A proline set in a hydrophobic loop marks the site considered here on an odorant binding protein from Obtectomera. Valine and leucine side chains lead up to it, while a phenylalanine from another loop and a helical face rich in leucine and alanine extend the nonpolar surface. The binder is a helical miniprotein of 82 residues. All structures and binding changes described here are computed predictions, not measurements.

Target sequence: MHVTYFVTFLSVICIVNSTPPSFVNRCKYGDSECTKESTVVAIPIFAAGLPEYGVEKLDPVTFNKVDASSPNLKFILTDVEVTGLSGCKPKQIQHGSKLELKILCQAKLNGNYELNGQVLVLPIKGKGKIHVDLKTTQINVDANYEEKLGDDGKKHWHITKWSYTFELQDKSDVVFENLFDGNEVLGQAARELIANNGNDIIKEIGSPMIKAAVARVMKNIERFFKAIPVEDLILN

Starting binder: SSSVSEEELQELADELSELLDDEDAEERLERYIERMERLIERAENDDDSDEEILYYLQYLREYAAYELAKQRRRRAASSSSQ

Predicted starting complex, target first:
């Protein structure tokens, strides 16, 4: 009796959670301006999380550990919190044979870091808190997708692969606390040189962290597509 | 001229990175620091010196001094424990 009711209860919850999303303004296939306007409305709703569709909260989004190391640099980020993704704005969306996105974002990153090696020409060492104020940044995503039948017998989009680039469009800031075990003179000198070169630091050592954030977003877009049939996302 | 090029700065940074990997580098660190101090003095006295290059030279000298102090403390602790 208890097991039978439990399985039936879970089945009903799953069915309810696959209802059509009211926040999606459906557009005709290939209507880039309609899709862009629909996306402006959808981004903050999506970033807040949609548990009924298995979509995790993306603002804030958290990472337990990101290994951003390279051959000449140990760089480990832990307990990372990224805020601001709900404020991203679409610049351009092309939904044709593949999905092509240009999205403008601002974000703040806070967490712990460990850094040892060379950044630009600087040998640098530290372990403490990191703060990044990522100013207006364009994220370019190219995604391949296909239509497949889902468990509901309807067509669903499935992202098969994706790639990205990013472009810093304004002066971003990077702060590492406790450089050189808090040595006042050396730590302050390092912080000042880093502060004057924030965009160059992000370009050199920031790509793995940005990739991790984009991958988290893309994973949740795939979950959304798995839950929602194509007929509920576009107009014919 | 009196100004340090970006190529020379890279060589100085690479030399320091090698010294940082050597736990018994006190004499080499002392010589490195002396050379850095001369380069810094020349750059400070040159009206055309690049402010960013000067900051990099000062940074490298300070890191070398920080490492030298650590190695001296490590050696003193080993001598006392014998």
């Amino acid at each position: 009796m208890h097991v039978t009711y439990f399985v039936t209860f879970l089945s009903v919850i799953c069915i309810v959670n696959s209802t059509p999303p009211s926040f999606v303004n459906r557009c005709k296939y290939g209507d880039s301006e309609c899709t862009k306007e629909s996306t402006v409305v959808a981004i903050p709703i999506f970033a807040a999380g949609l548990p009924e569709y298995g979509v995790e909260k993306l603002d804030p989004v958290t990472f337990n550990k990101v290994d951003a190391s390279s051959p000449n640099l140990k760089f480990i980020l832990t307990d990372v919190e990224v805020t601001g993704l709900s404020g991203c704005k679409p610049k351009q969306i092309q939904h044709g044979s593949k999905l092509e996105l240009k999205i403008l974002c601002q974000a703040k990153l806070n967490g712990n870091y460990e850094l040892n090696g060379q950044v630009l020409v600087l040998p640098i060492k530290g372990k403490g808190k990191i703060h990044v104020d990522l100013k207006t940044t364009q994220i370019n995503v190219d995604a391949n997708y296909e239509e497949k039948l889902g468990d509901d017998g309807k067509k669903h989009w499935h992202i098969t692969k994706w790639s990205y680039t990013f472009e810093l469009q304004d002066k971003s800031d990077v702060v590492f606390e406790n450089l050189f075990d808090g040595n006042e003179v050396l730590g302050q000198a390092a912080r000042e040189l880093i502060a004057n070169n924030g965009n160059d630091i992000i370009k050199e050592i920031g790509s793995p962290m940005i990739k991790a954030a984009v991958a988290r977003v893309m994973k949740n877009i795939e979950r959304f597509f798995k839950a929602i049939p194509v007929e509920d996302l576009i107009l014919n | 001229s009196s100004s340090v090029s970006e190529e020379e700065l890279q060589e100085l940074a690479d030399e320091l990175s090698e010294l940082l990997d050597d736990e018994d580098a006190e004499e080499r660190l002392e010589r490195y620091i002396e050379r850095m101090e001369r380069l810094i003095e020349r750059a400070e006295n040159d009206d055309d010196s690049d402010e960013e290059i000067l900051y990099y030279l000062q940074y490298l000298r300070e890191y070398a001094a920080y490492e030298l102090a650590k190695q001296r403390r490590r050696r003193a602790a080993s001598s006392s424990s014998q």

Residues numbered above 100 in this account belong to the target, and the rest to the binder. From the binder's first helix, Gln10 rests on target Val121, and Leu16 and Leu20 on Pro123. The third helix spans the loops and the helical face with Tyr55, Tyr56, Tyr59, Leu60, Glu62, Tyr63 and Tyr66. Each variant is made from, and compared with, the current lead, which at first is this starting design.

## Variant 1: E62Q

The predicted consequence of E62Q is weakened binding. Binder Glu62 lies against Val185 on the target's helix. Glutamine keeps nearly the same shape without the charge, yet the variant cannot be placed reliably on the target. The carboxylate may matter, although a contact with valine does not explain why.

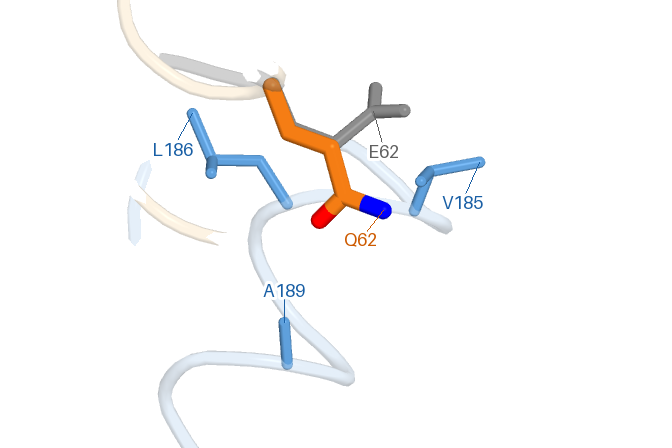
E62Q near target Val185, Leu186 and Ala189, with the old side chain in gray, the new one in orange and target residues in blue. Here and below, any dashes link polar atoms that lie close in one sampled model; the text counts only contacts that most of the models share.

## Variant 2: E62I

It would seem that E62I leaves predicted affinity lower. Isoleucine looks like a natural partner for target Val185, but no dependable binding arrangement emerges. Since both a neutral amide and a hydrocarbon fall short, glutamate may contribute through its charge or its compatibility with a helix.

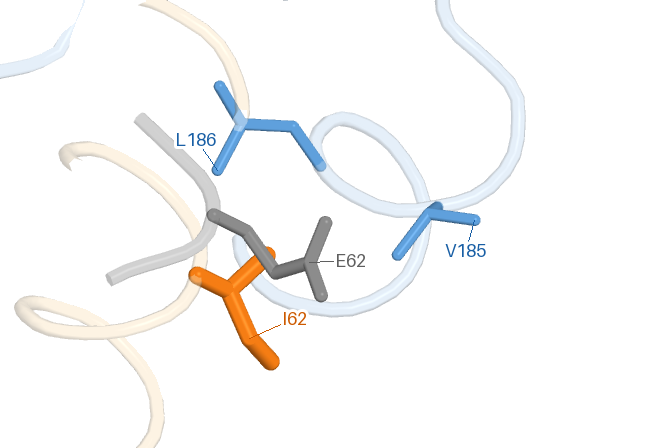
E62I beside target Val185 and Leu186.

## Variant 3: Y59E

For complex formation, Y59E brings a computed loss. Binder Tyr59 nestles among target Leu122, Pro123, Phe180, Leu186, Ala189, Ala190 and Leu193, and hydrogen bonds to the Pro123 backbone. The variant's placement is uncertain, but exchanging a broad ring for a charge in such oily surroundings probably sacrifices packing and adds a desolvation cost.

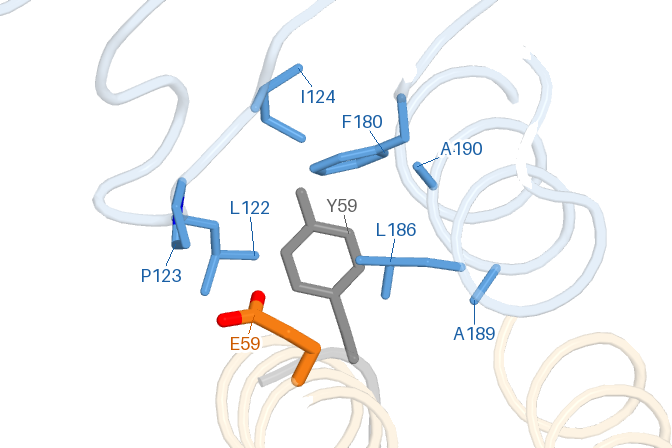
Y59E among target Leu122, Pro123, Phe180, Leu186 and their neighbors.

## Variant 4: Y59F and E62L

Incorporating Y59F and E62L is expected to reduce affinity sharply. Phenylalanine lacks the hydroxyl that binder Tyr59 offers to the target backbone, and leucine removes the charge beside target Val185. The modelled complex is too uncertain to show new contacts, and the loss cannot be assigned to either mutation alone.

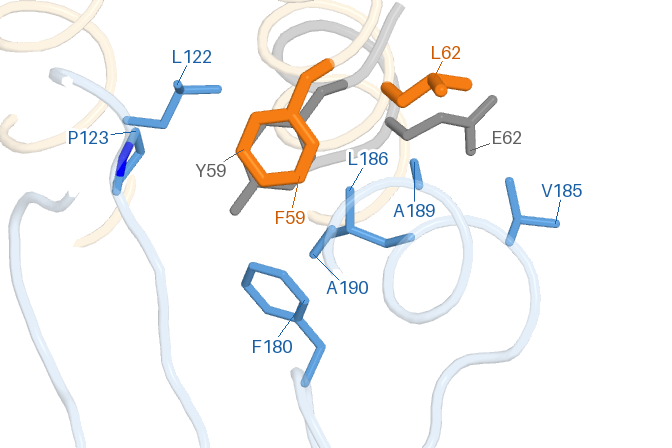
Y59F and E62L with target residues including Pro123, Phe180, Val185 and Leu186.

## Variant 5: Y55K

The modelled outcome of Y55K is a more stable complex. Binder Tyr55 leans on target Leu193, whereas lysine only grazes it, so the ring appears dispensable. The contacts do not explain the gain, though a flexible, charged side chain may suit the watery margin of the interface. This variant becomes the current lead.

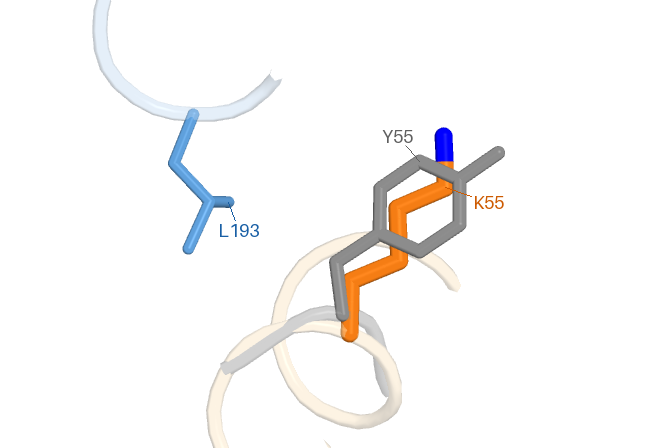
Y55K beside target Leu193.

## Variant 6: A13Y

The predicted consequence of A13Y is greatly weakened binding. Ala13, on the binder's first helix, lies just within reach of target Gln118, Val121 and Pro123. With tyrosine there, the binder finds no convincing position. A likely reading is that the helix passes too close to the loop to leave room for a ring.

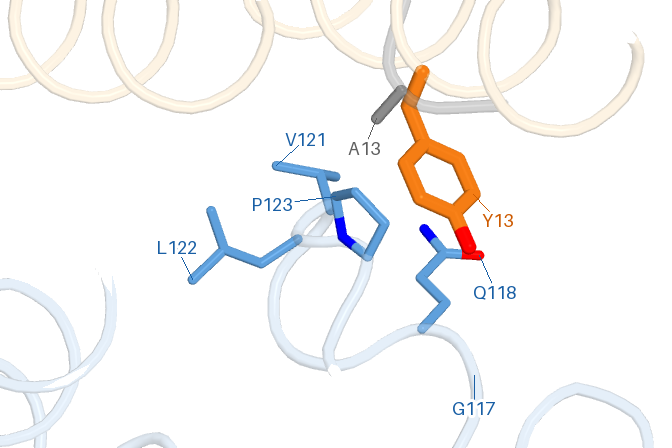
A13Y with target Gly117, Gln118, Val121, Leu122 and Pro123.

## Variant 7: Y63M

Y63M appears to leave computed affinity lower. Like binder Tyr63, methionine touches target Pro123, Phe180 and Leu186, but binder Tyr66 loses its contact with Phe180. New hydrogen bonds from Gln10 to target Gln118 and from Glu52 to target Asn197 do not compensate, nor does packing of Ala13 against target Val121. A rigid ring may fill this space better than a flexible chain.

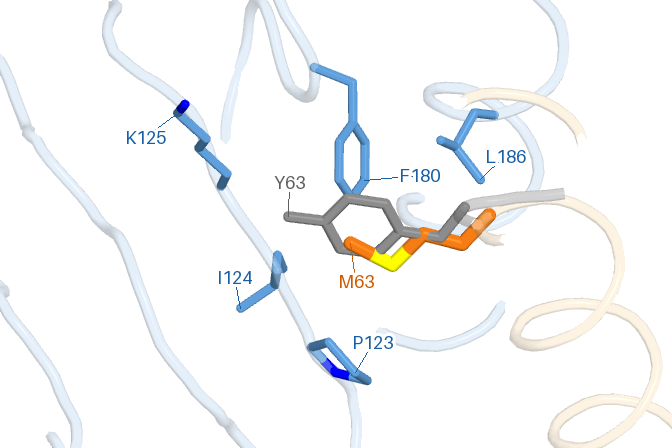
Y63M with target Pro123, Ile124, Lys125, Phe180 and Leu186.

## Variant 8: Y63N

With Y63N, the prediction for complex formation is a loss. Asparagine still meets target Phe180 and Leu186, and trades packing against Pro123 for a hydrogen bond to its backbone, while binder Ala13 settles against target Val121. Taken with the methionine result, this suggests that aromatic surface is worth more at position 63 than an added polar bond.

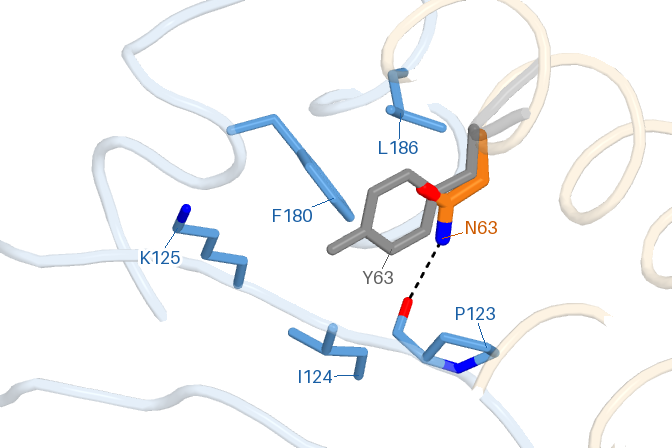
Y63N with target Pro123, Ile124, Lys125, Phe180 and Leu186.

## Variant 9: L12V and L20M

Incorporating L12V and L20M is predicted to boost affinity. Both lie in the binder's first helix. Position 12 has no lasting target contact before or after, and methionine gives up the contact of Leu20 with target Pro123. Elsewhere, Ala13 gains packing against target Val121, and Glu52 a hydrogen bond to target Asn197. The helices may seat themselves a little differently, but neither mutation can be credited separately. Both join Y55K in the current lead.

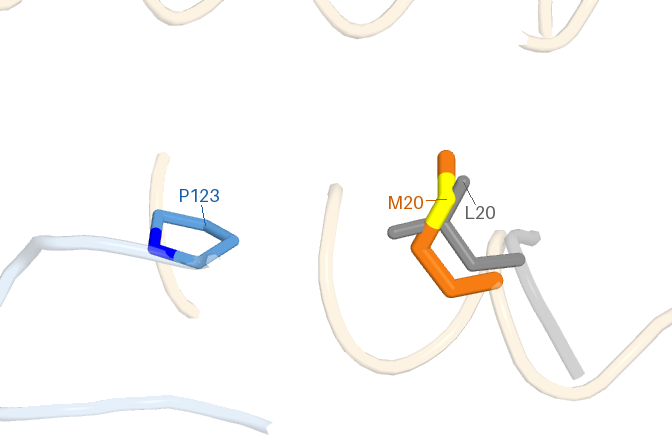
L20M beside target Pro123.

## Variant 10: Y56I and Y59F

The computed outcome of Y56I with Y59F is a much less stable complex. In the current lead, binder Tyr56 covers target Val121, Leu122 and Leu193 and hydrogen bonds to Asn197. The mutations remove that ring and its hydroxyl, along with the hydroxyl of Tyr59. No trustworthy arrangement results, and either change could be responsible.

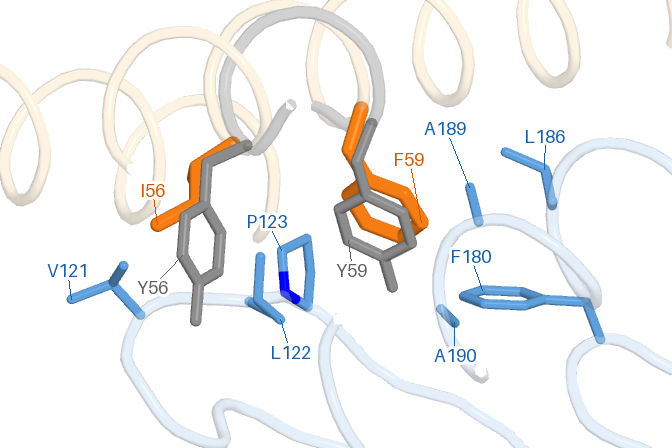
Y56I and Y59F with target residues including Val121, Leu122, Pro123 and Phe180.

## Variant 11: L60Y

The predicted consequence of L60Y is greatly strengthened binding. Binder Leu60 rests on target Pro123, and tyrosine keeps that contact while adding a hydrogen bond to the backbone of Val121. In the first helix, Ala13 now meets target Pro123, and Leu9 parts from Val121.

Even a hydrophobic loop has polar backbone groups that need partners. Tyrosine probably suits this one because its ring can cover the proline while its hydroxyl reaches the main chain. L60Y is carried into the current lead.

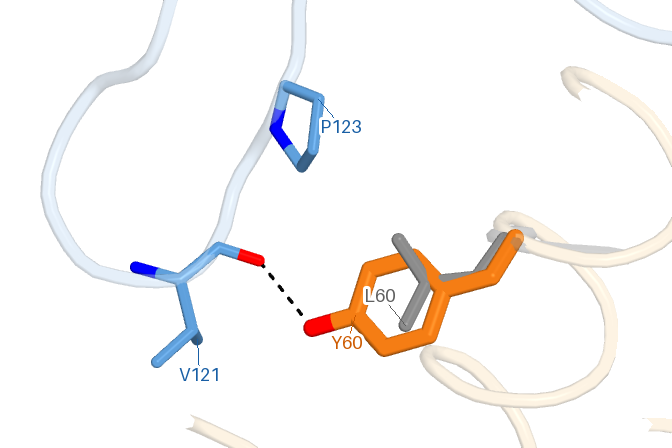
L60Y beside target Val121 and Pro123.

## Variant 12: Y59G

It would seem that Y59G leaves modelled affinity far lower. Glycine removes the whole side chain that bridges the target's Pro123 loop and helical face, and the binder's position becomes uncertain. An unfilled hollow and a more flexible binder helix are both plausible costs.

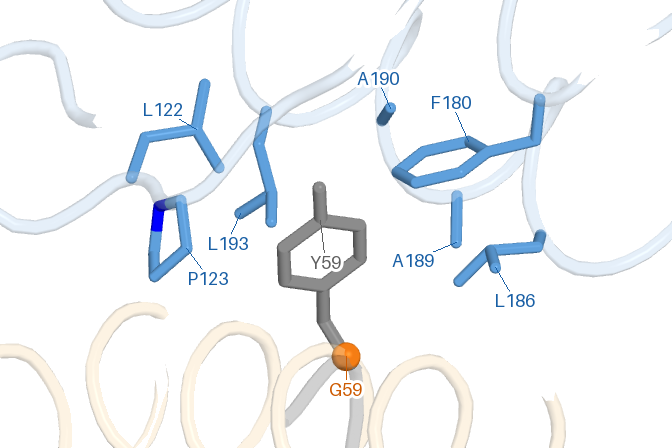
Y59G laid onto the earlier design's pose, with target residues including Pro123, Phe180, Leu186 and Leu193.

## Variant 13: Y56I

For complex formation, Y56I alone brings a large predicted loss. Isoleucine keeps the contact with target Val121 but loses Leu122, Leu193 and the hydrogen bond to Asn197. Binder Gln10 also loses its packing against Val121, as does Ala13 against Val121 and Pro123. The reach of Tyr56 seems both to link the target's loop and helix and to help seat the binder's first helix.

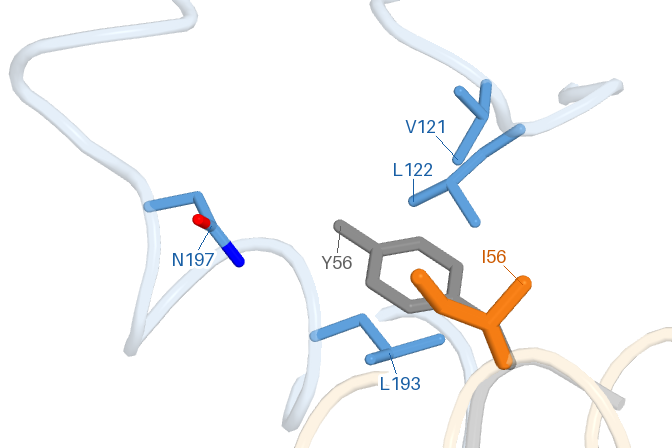
Y56I with target Val121, Leu122, Leu193 and Asn197.

## Variant 14: L16V

Incorporating L16V is expected to reduce affinity severely. Valine still touches target Pro123, and binder Met20 gains contacts with Gly117 and Pro123. However, Gln10 leaves target Val121, Ala13 leaves Pro123, and Asp14 loses a hydrogen bond to target Gln118. Shorter than leucine and less suited to a helix, valine may preserve its own contact at the expense of its neighbors' alignment.

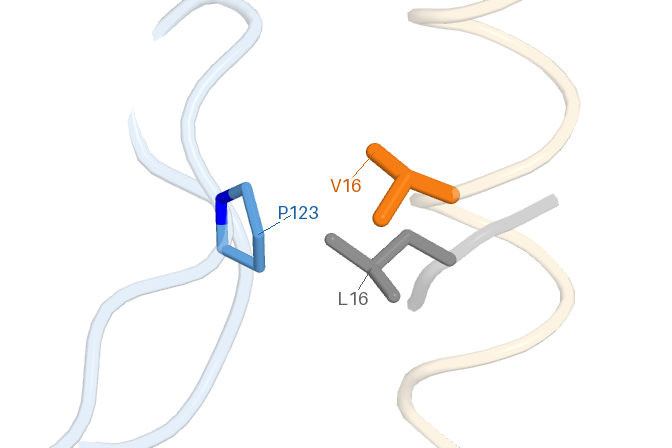
L16V beside target Pro123.

## Variant 15: Y59M

The modelled outcome of Y59M is a strongly destabilized complex. Methionine is nonpolar enough for the hollow around target Leu186 and Ala190, but it offers neither the flat ring of Tyr59 nor its hydroxyl for the Pro123 backbone. No reliable placement is found, which suggests that hydrophobicity alone is insufficient here.

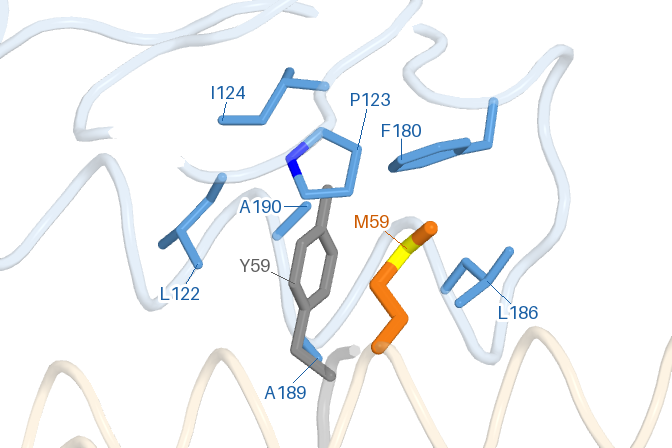
Y59M among target Leu122, Pro123, Phe180, Leu186 and their neighbors.

## Variant 16: Y56I and Y59F alongside Tyr60

The predicted consequence of Y56I and Y59F, now in a binder carrying Tyr60, is again much weaker binding. This time the contacts can be read. Phe59 retains the packing partners of tyrosine but loses the bond to the target's Pro123 backbone. Ile56 touches target Val121 and Leu193 but loses Leu122 and Asn197, while binder Gln10 and Ala13 lose their packing on the loop. Because Y56I is very costly by itself, the share due to the Tyr59 hydroxyl remains unknown.

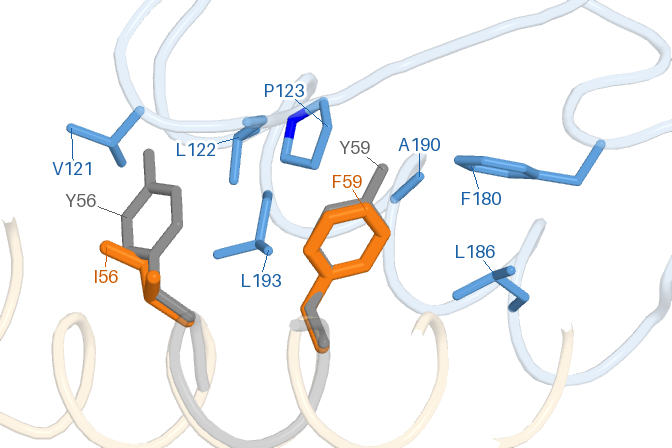
Y56I and Y59F with target residues including Val121, Pro123, Leu186 and Leu193.

## Variant 17: D14E

D14E appears to leave computed affinity far lower. Binder Asp14 hydrogen bonds to target Gln118, whereas glutamate finds no persistent partner. The charge is unchanged, so the likely cause is geometry: an extra methylene moves the carboxylate and makes it harder to hold in place.

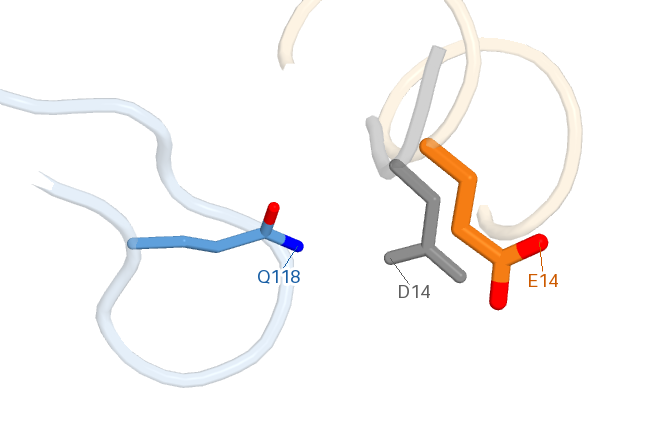
D14E beside target Gln118.

## The final lead

The best design overall is variant 11, which carries L12V, L20M, Y55K and L60Y and is predicted to bind far better than the starting binder.

Final binder: SSSVSEEELQEVADELSELMDDEDAEERLERYIERMERLIERAENDDDSDEEILKYLQYYREYAAYELAKQRRRRAASSSSQ

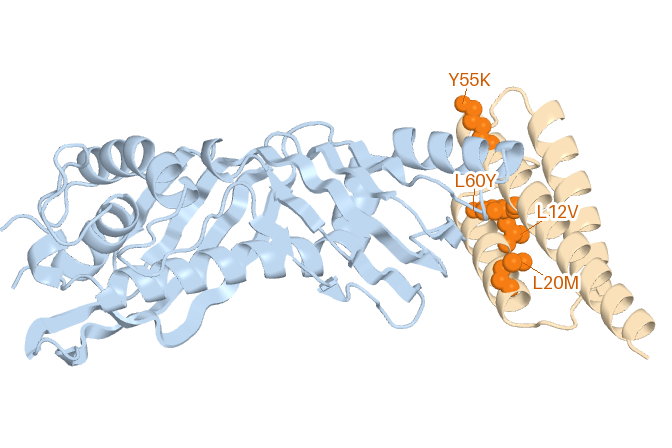
The whole final complex, with the target in pale blue, the binder in pale orange and side chains that differ from the start as orange spheres.

## What this target wants

The predictions favor a cluster of binder tyrosines around target Pro123, combining broad nonpolar contact with hydrogen bonds. Tyr59 fills the space between loop and helix and bonds to the Pro123 backbone. Tyr60 covers the proline and bonds to the Val121 backbone, Tyr56 stretches from the loop to Leu193 and Asn197, and Tyr63 supplies a ring against Pro123, Phe180 and Leu186. Tyr66 extends the cluster, though no variant tests it.

On the binder's first helix, the predictions favor an exact fit: a small residue at 13, aspartate at 14 for target Gln118, and leucine at 16. At the margins of the third helix they prefer lysine to tyrosine at 55, and glutamate to glutamine or isoleucine at 62. Val12 and Met20 are supported only as a pair.

The changes to avoid, by the same predictions, are removing the rings at 56, 59 or 63, crowding position 13, lengthening the acid at 14 and shortening the leucine at 16.